The target is a bacterial 3-dehydroquinate dehydratase.

Target sequence: MKKILVLNGPNLNKLGLREPEVYGSATLHDLEMMLANALPDLKFEFVQSNHEGTLIDALQQAEQNGFDGIIANFGGFSHTSVAILDALKLVSLPKVEVHFSNIHAREEFRERSLTAREMDGVIAGFGADSYLLGVLAVQSLLEKRAGKE

Starting nanobody (both chains are numbered sequentially): QVQLVESGGGSVQAGGSLRLSCAASGRTSSIYTMAWFRQAPGKERENVAVIWLSFDVTYYAESVKGRFTISRDNAKNTVYLQMNSLKPEDTAVYYCAAEPRRGGFPLYPEAYDYWGQGTQVTVSS

Backbone model:
Amino acid sequence: MKKILVLNGPNLNKLGLREPEVYGSATLHDLEMMLANALPDLKFEFVQSNHEGTLIDALQQAEQNGFDGIIANFGGFSHTSVAILDALKLVSLPKVEVHFSNIHAREEFRERSLTAREMDGVIAGFGADSYLLGVLAVQSLLEKRAGKE
Amino acid sequence: QVQLVESGGGSVQAGGSLRLSCAASGRTSSIYTMAWFRQAPGKERENVAVIWLSFDVTYYAESVKGRFTISRDNAKNTVYLQMNSLKPEDTAVYYCAAEPRRGGFPLYPEAYDYWGQGTQVTVSS
């Protein structure tokens, strides 16, 4: 059973409060339940933090902790954090960046994801489905590696 | 513009089975997610199941997991809900929904742009 680390950066624990007309009372926990139930052959661990160092520690420890792949929404840190970018360089696991919104349809400073430079891919603009698609992308990368034989 | 039409509702005794159908018409090539919701009298509309059409991925609410199966027939643009081991608690109007908005959660009714008119399911003791 493959184990996937899901990282969520700043403010993502307040998801339902940000746009209640769209999300209603939806929470980060609802997203976690959706992923786990929809993809029951995968094991998930979810980490949300407003703290750069917590996200960095999770990245550094991911392989040692038995994870097979990573999906991450670094929130605002996607656009600003050299520290997270450098931590991603240390990670050899398949890793895909995800965003709820189309970051290319937002403010100019949000169009550029700094952390994306070290990701295997980026999926943005599909709401909660960006996470599902990100996990499927990681699965595809894992399957290709296994199929070398 | 998408139109959804549910069918297959009816009355059944507890332990019985029903199969609901949702036929989609119009601009169906833009639909990548469909779902079933239900609403009992005096209660809020709740998700029952979701299907992501392009990936053959399904989701079920805990109250129906193991008893209900969502499936599709691509040739007919139709999604089904097979309901087995029905309980009186399953009594509700069942709604088909399609195409969650960008930024929405497919488990919440507010996320969906298109809805059927509903079909009644009644499970007697």

Every structure and outcome here is a computer prediction, and no binding has been measured.

The first design makes the mutation A111F in the nanobody's CDR3, where the alanine has no stable contact with the target. It underperforms the starting sequence in silico. The new ring only grazes target D129, a poor partner for a nonpolar group, so the bulk probably earns little. Binder G104 gains a backbone hydrogen bond to target A128, but the starting sequence remains the current lead.

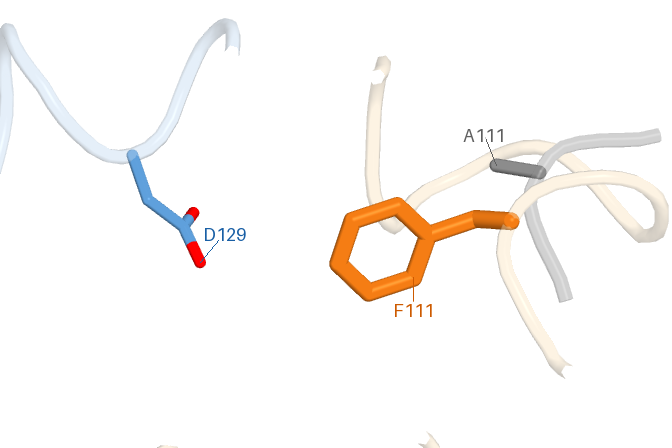
A111F near target D129, with the old side chain in gray, the new one in orange and target residues in blue. These views use one predicted model apiece and draw its polar contacts as dashes; some don't hold up in repeat predictions, and the text doesn't count them.

G103D replaces a CDR3 glycine that brushes target V22, Y23 and G127. The prediction is essentially unchanged, and the glycine stays. The aspartate skims V22 and Y23 without finding a charged partner. Binder R102 gains a backbone bond to target G127 while binder W52 loses contact with target A38, changes that may offset each other.

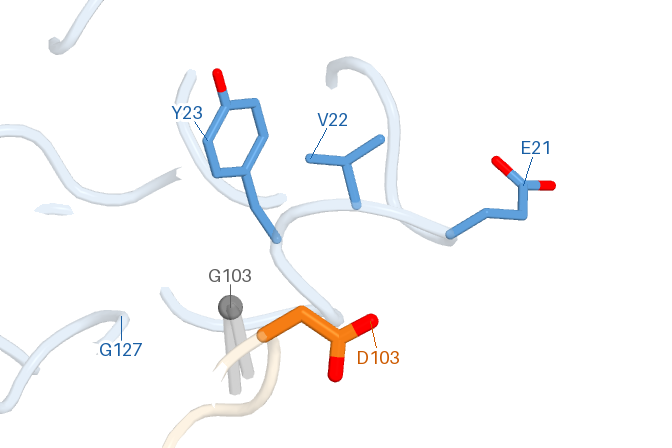
G103D with target E21, V22, Y23 and G127.

In CDR1, Y32W changes a tyrosine that makes no lasting target contact. The predicted effect is positive, and this becomes the current lead. The tryptophan rests against target F126 and hydrogen-bonds to target D129, so the larger ring probably supplies both reach and a well-placed donor. The bond between binder G104 and target A128 appears too, though binder W52 slips off target A38.

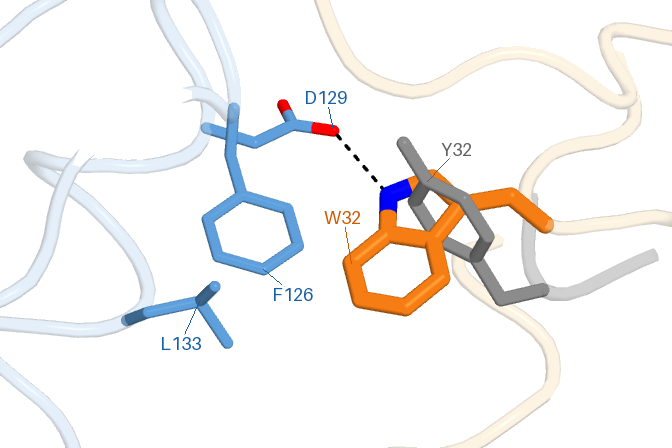
Y32W with target F126, D129 and L133.

V57I lengthens a CDR2 valine that lies against target L132. The modelled interaction gets stronger, so I57 joins W32 in the current lead. Isoleucine touches target A38 and L136 as well as L132, and its extra carbon seems to fill a nonpolar gap between helices. On the binder, W52 also regains target A38, K65 hydrogen-bonds to target N37, and F105 reaches target L15.

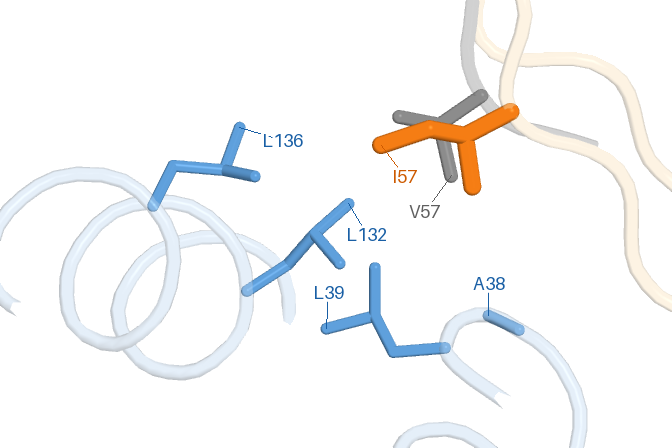
V57I with target A38, L39, L132 and L136.

E99R reverses the charge of a CDR3 glutamate that sits near another acid, target D129. The design comes out level in the prediction and is not kept. Arginine does form a salt bridge with D129, but binder K65 loses its hydrogen bond to target N37, which could cancel a gain.

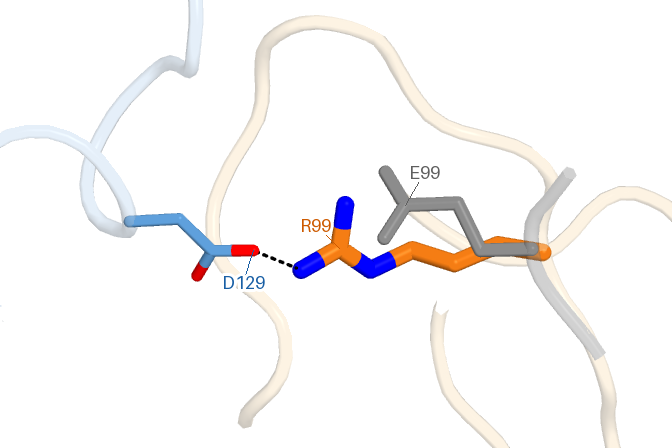
E99R beside target D129.

G104M adds a side chain to the CDR3 glycine whose backbone bonds to target A128. This is predicted to weaken binding greatly. The methionine merely grazes target G24, and the backbone bond is gone. Binder W32 also loses its bond to target D129, and binder F105 leaves target L15. The loop may need glycine's small size or flexibility to sit properly.

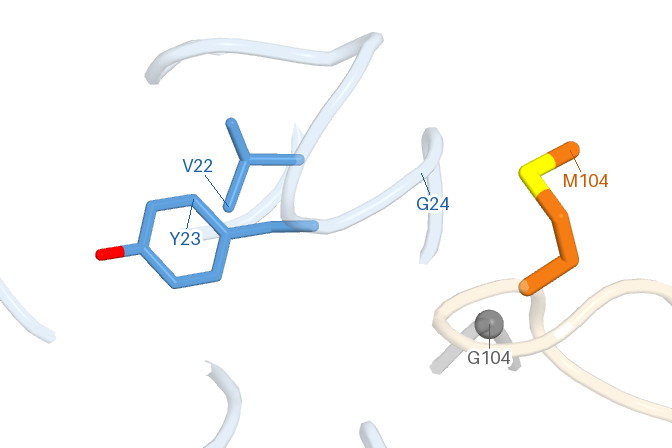
G104M with target V22, Y23 and G24.

G104V puts a shorter, branched side chain on the same glycine, the backbone partner of target A128. It comes out far behind the current lead in the prediction. No reliable binding arrangement emerges, so there are no contacts to interpret, but the result fits a position with little room for a side chain.

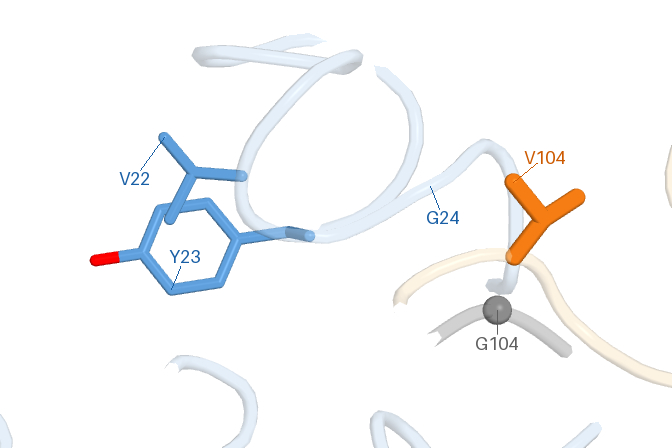
G104V with target V22, Y23 and G24.

Y59F removes the hydroxyl from a CDR2 tyrosine lying on target M34 and N37. The predicted effect is neutral, and tyrosine is retained. Phenylalanine makes the same contacts, suggesting that the hydroxyl adds little.

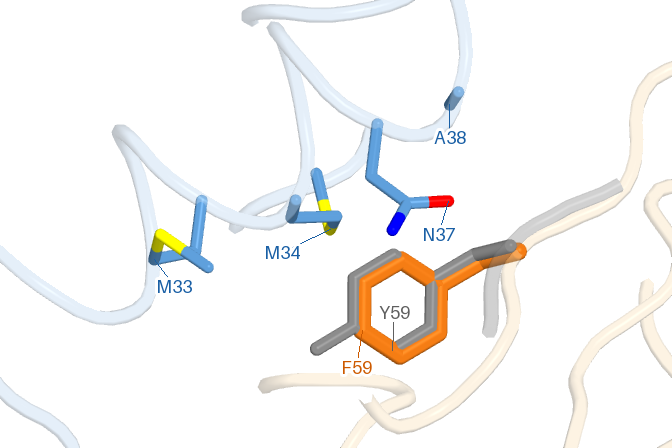
Y59F with target M33, M34, N37 and A38.

Y108F makes the same substitution in CDR3, where the tyrosine covers target S25, A26 and D30 and hydrogen-bonds to D30. It outperforms the current lead in silico and takes its place. The ring keeps all three contacts and gives up only the hydrogen bond. The contacts don't explain the gain, though the hydroxyl may have cost more to pull out of water than its bond repaid.

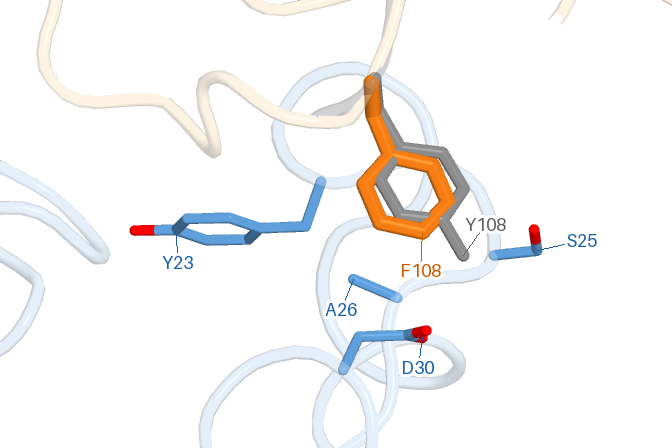
Y108F with target Y23, S25, A26 and D30.

T58L alters a CDR2 threonine that has only glancing contact with target N37 and A38. The modelled interaction is about as strong as before, and the mutation is left behind. Leucine is just as peripheral, so its extra nonpolar surface apparently goes unused.

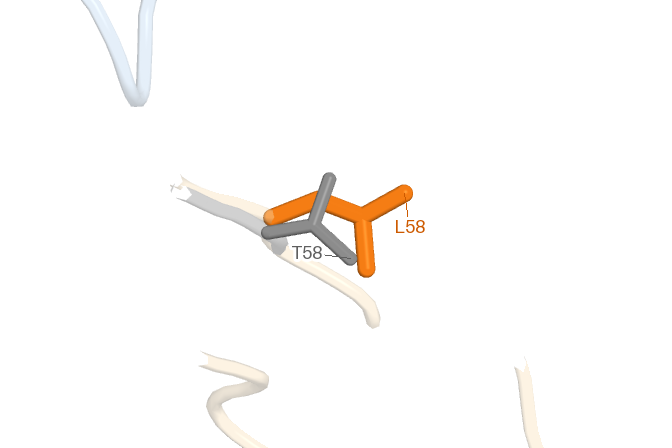
T58L, with no target residue close enough to be drawn.

E99R returns, now in a lead carrying F108, with the glutamate still close to target D129. Again the prediction hardly moves, and E99 stays. The salt bridge forms, this time with no loss elsewhere, so the lost K65 bond is unlikely to explain the earlier tie. Perhaps water screens these charges enough that their sign matters little.

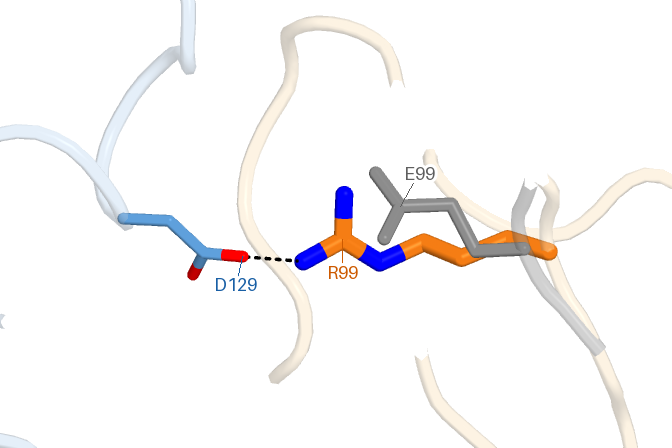
E99R and the neighboring target residue D129.

F105I changes a CDR3 phenylalanine nestled among target L15, A26, D30, L31, M34 and A128. The predicted effect is strongly negative. Isoleucine holds on to only A26, L31 and A128, and binder G104 loses its backbone bond, although binder W32 recovers a lapsed contact with target F126. A broad, flat ring seems necessary to fill this pocket and may also steady the loop.

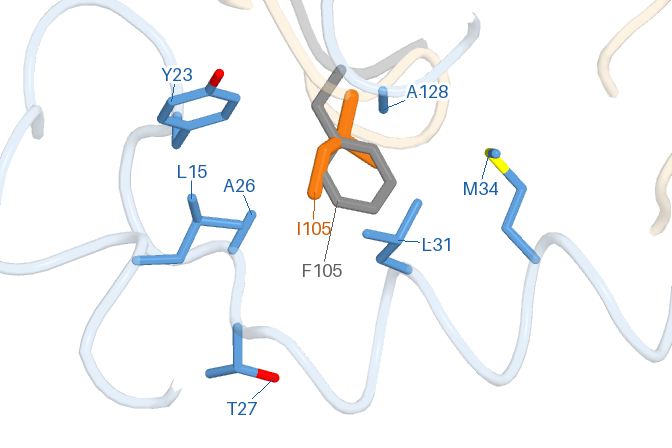
F105I with target L15, Y23, A26, T27, L31, M34 and A128.

Y59M puts a flexible chain in place of the CDR2 ring on target M34 and N37. The design underperforms by a wide margin in silico. Methionine keeps both contacts and adds target A38, yet CDR3 suffers: binder G104, L107 and E110 lose their links to target A128, M34 and G24, respectively. Since phenylalanine is tolerated here, a rigid ring may help hold the whole binder in position.

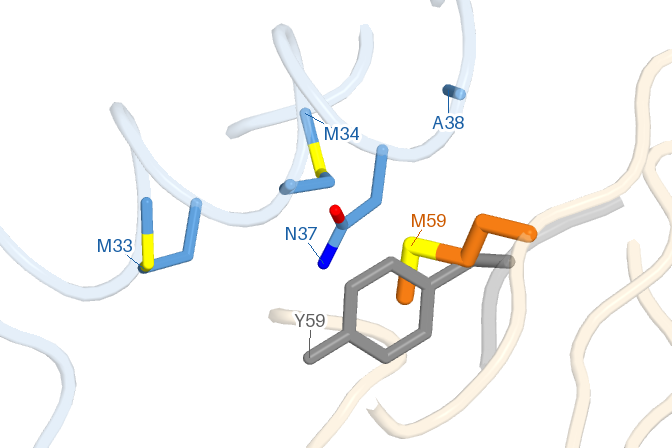
Y59M with target M33, M34, N37 and A38.

S54L swaps a CDR2 serine that has no consistent contact with the target. Predicted binding stays much the same, and serine is kept. Leucine does not engage the target either, which likely explains the indifference.

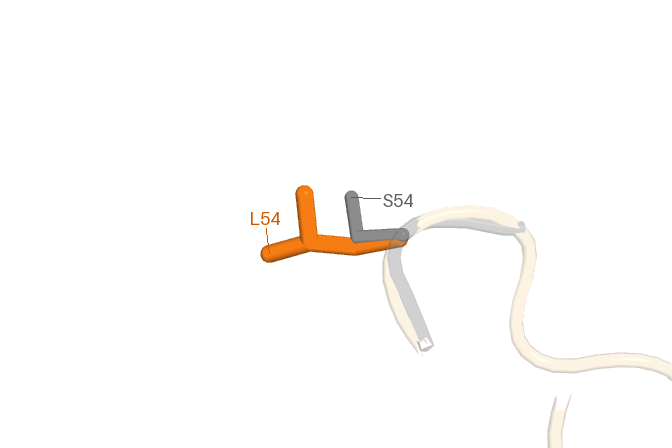
S54L, which has no target residue near enough to show.

W52I replaces the CDR2 tryptophan that lies against target M34, A38, D129 and L132 and hydrogen-bonds to D129. It falls far behind in the prediction, with no dependable placement on the target. Isoleucine has neither the broad ring nor the hydrogen-bond donor, and this design cannot tell us which loss matters more.

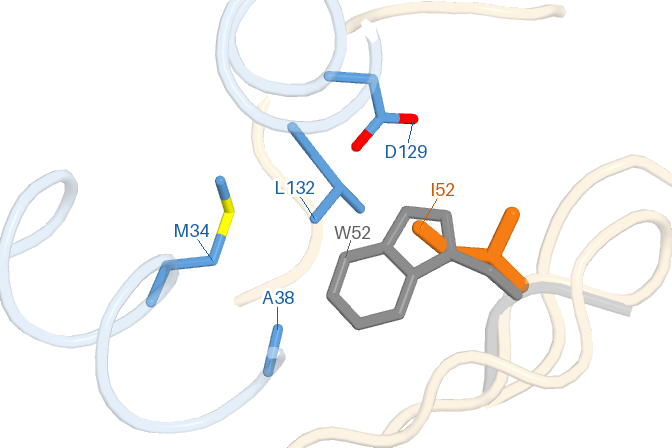
W52I with target M34, A38, D129 and L132.

G104E introduces an acid at the CDR3 glycine that bonds to the backbone of target A128. The modelled interaction gets much weaker. Like methionine, glutamate only skims target G24, and the same hydrogen bonds to target A128 and D129 vanish, along with binder F105's contact with target L15. New contacts from binder I57 to target L39 and binder R102 to target G125 do not compensate. With long, branched and charged replacements all faring badly, the likely problem is having a side chain here at all.

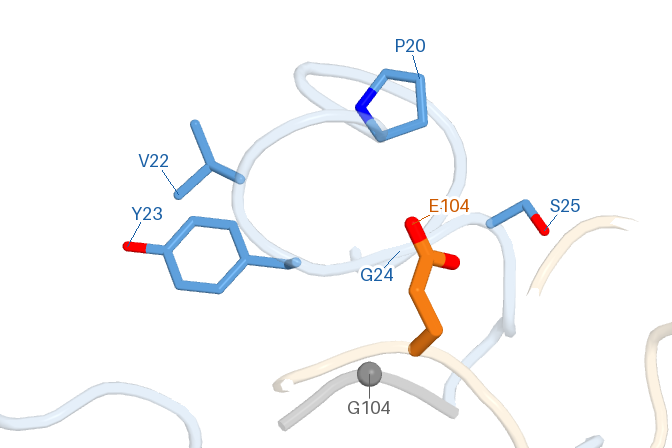
G104E with target P20, V22, Y23, G24 and S25.

F108L exchanges the CDR3 ring over target S25, A26 and D30 for a smaller aliphatic group. This is predicted to weaken binding, so phenylalanine stays. Leucine reaches only A26. Binder F105 and E110 lose target L15 and G24, while binder I57 picks up target L39. Ring-sized coverage, rather than hydrophobicity alone, appears to be what this surface rewards.

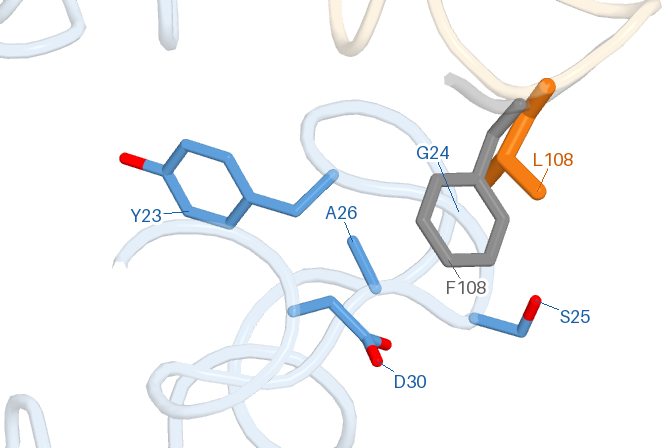
F108L with target Y23, G24, S25, A26 and D30.

The best design overall is Y32W/V57I/Y108F, which comes out far ahead of the starting nanobody in the prediction and has a confidently modelled interface.

Final sequence: QVQLVESGGGSVQAGGSLRLSCAASGRTSSIWTMAWFRQAPGKERENVAVIWLSFDITYYAESVKGRFTISRDNAKNTVYLQMNSLKPEDTAVYYCAAEPRRGGFPLFPEAYDYWGQGTQVTVSS

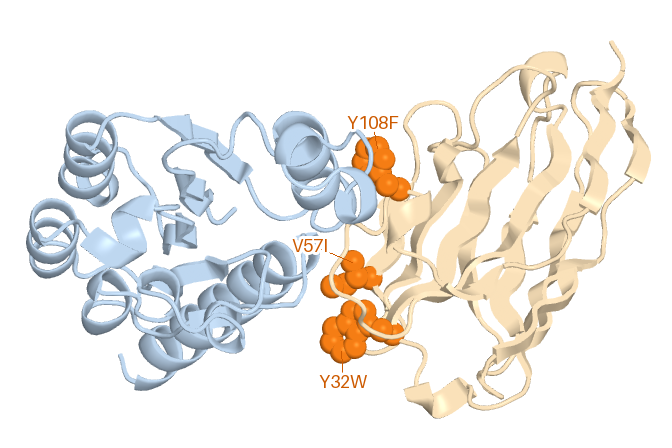
The final complex, with the target in pale blue, the binder in pale orange and the side chains that differ from the start as orange spheres.

For this target, the predictions favor aromatic rings spread over a largely nonpolar, helical surface. Binder F105 fills the pocket around target L15, L31, M34 and A128, while binder W52 spans target M34, A38 and L132. Both W52 and W32 donate hydrogen bonds to target D129, and W32 ends up against target L133. Binder position 59 needs a ring over target M34 and N37, with or without a hydroxyl. At binder position 108, over target S25, A26 and D30, phenylalanine is preferred to both tyrosine and leucine.

The predictions also favor isoleucine over valine at binder position 57, against target A38 and L136, and glycine at 104, where the backbone bonds to target A128. Binder F55, on target L133 and L136, and P106 and L107, on target M34, add to the modelled interface but are untested.

The changes to avoid are adding a side chain at binder position 104, trading the rings at 52, 59, 105 or 108 for aliphatic groups, and putting a bulky ring at 111. Leucine at 54 or 58, aspartate at 103 and a salt bridge from 99 bring no predicted benefit.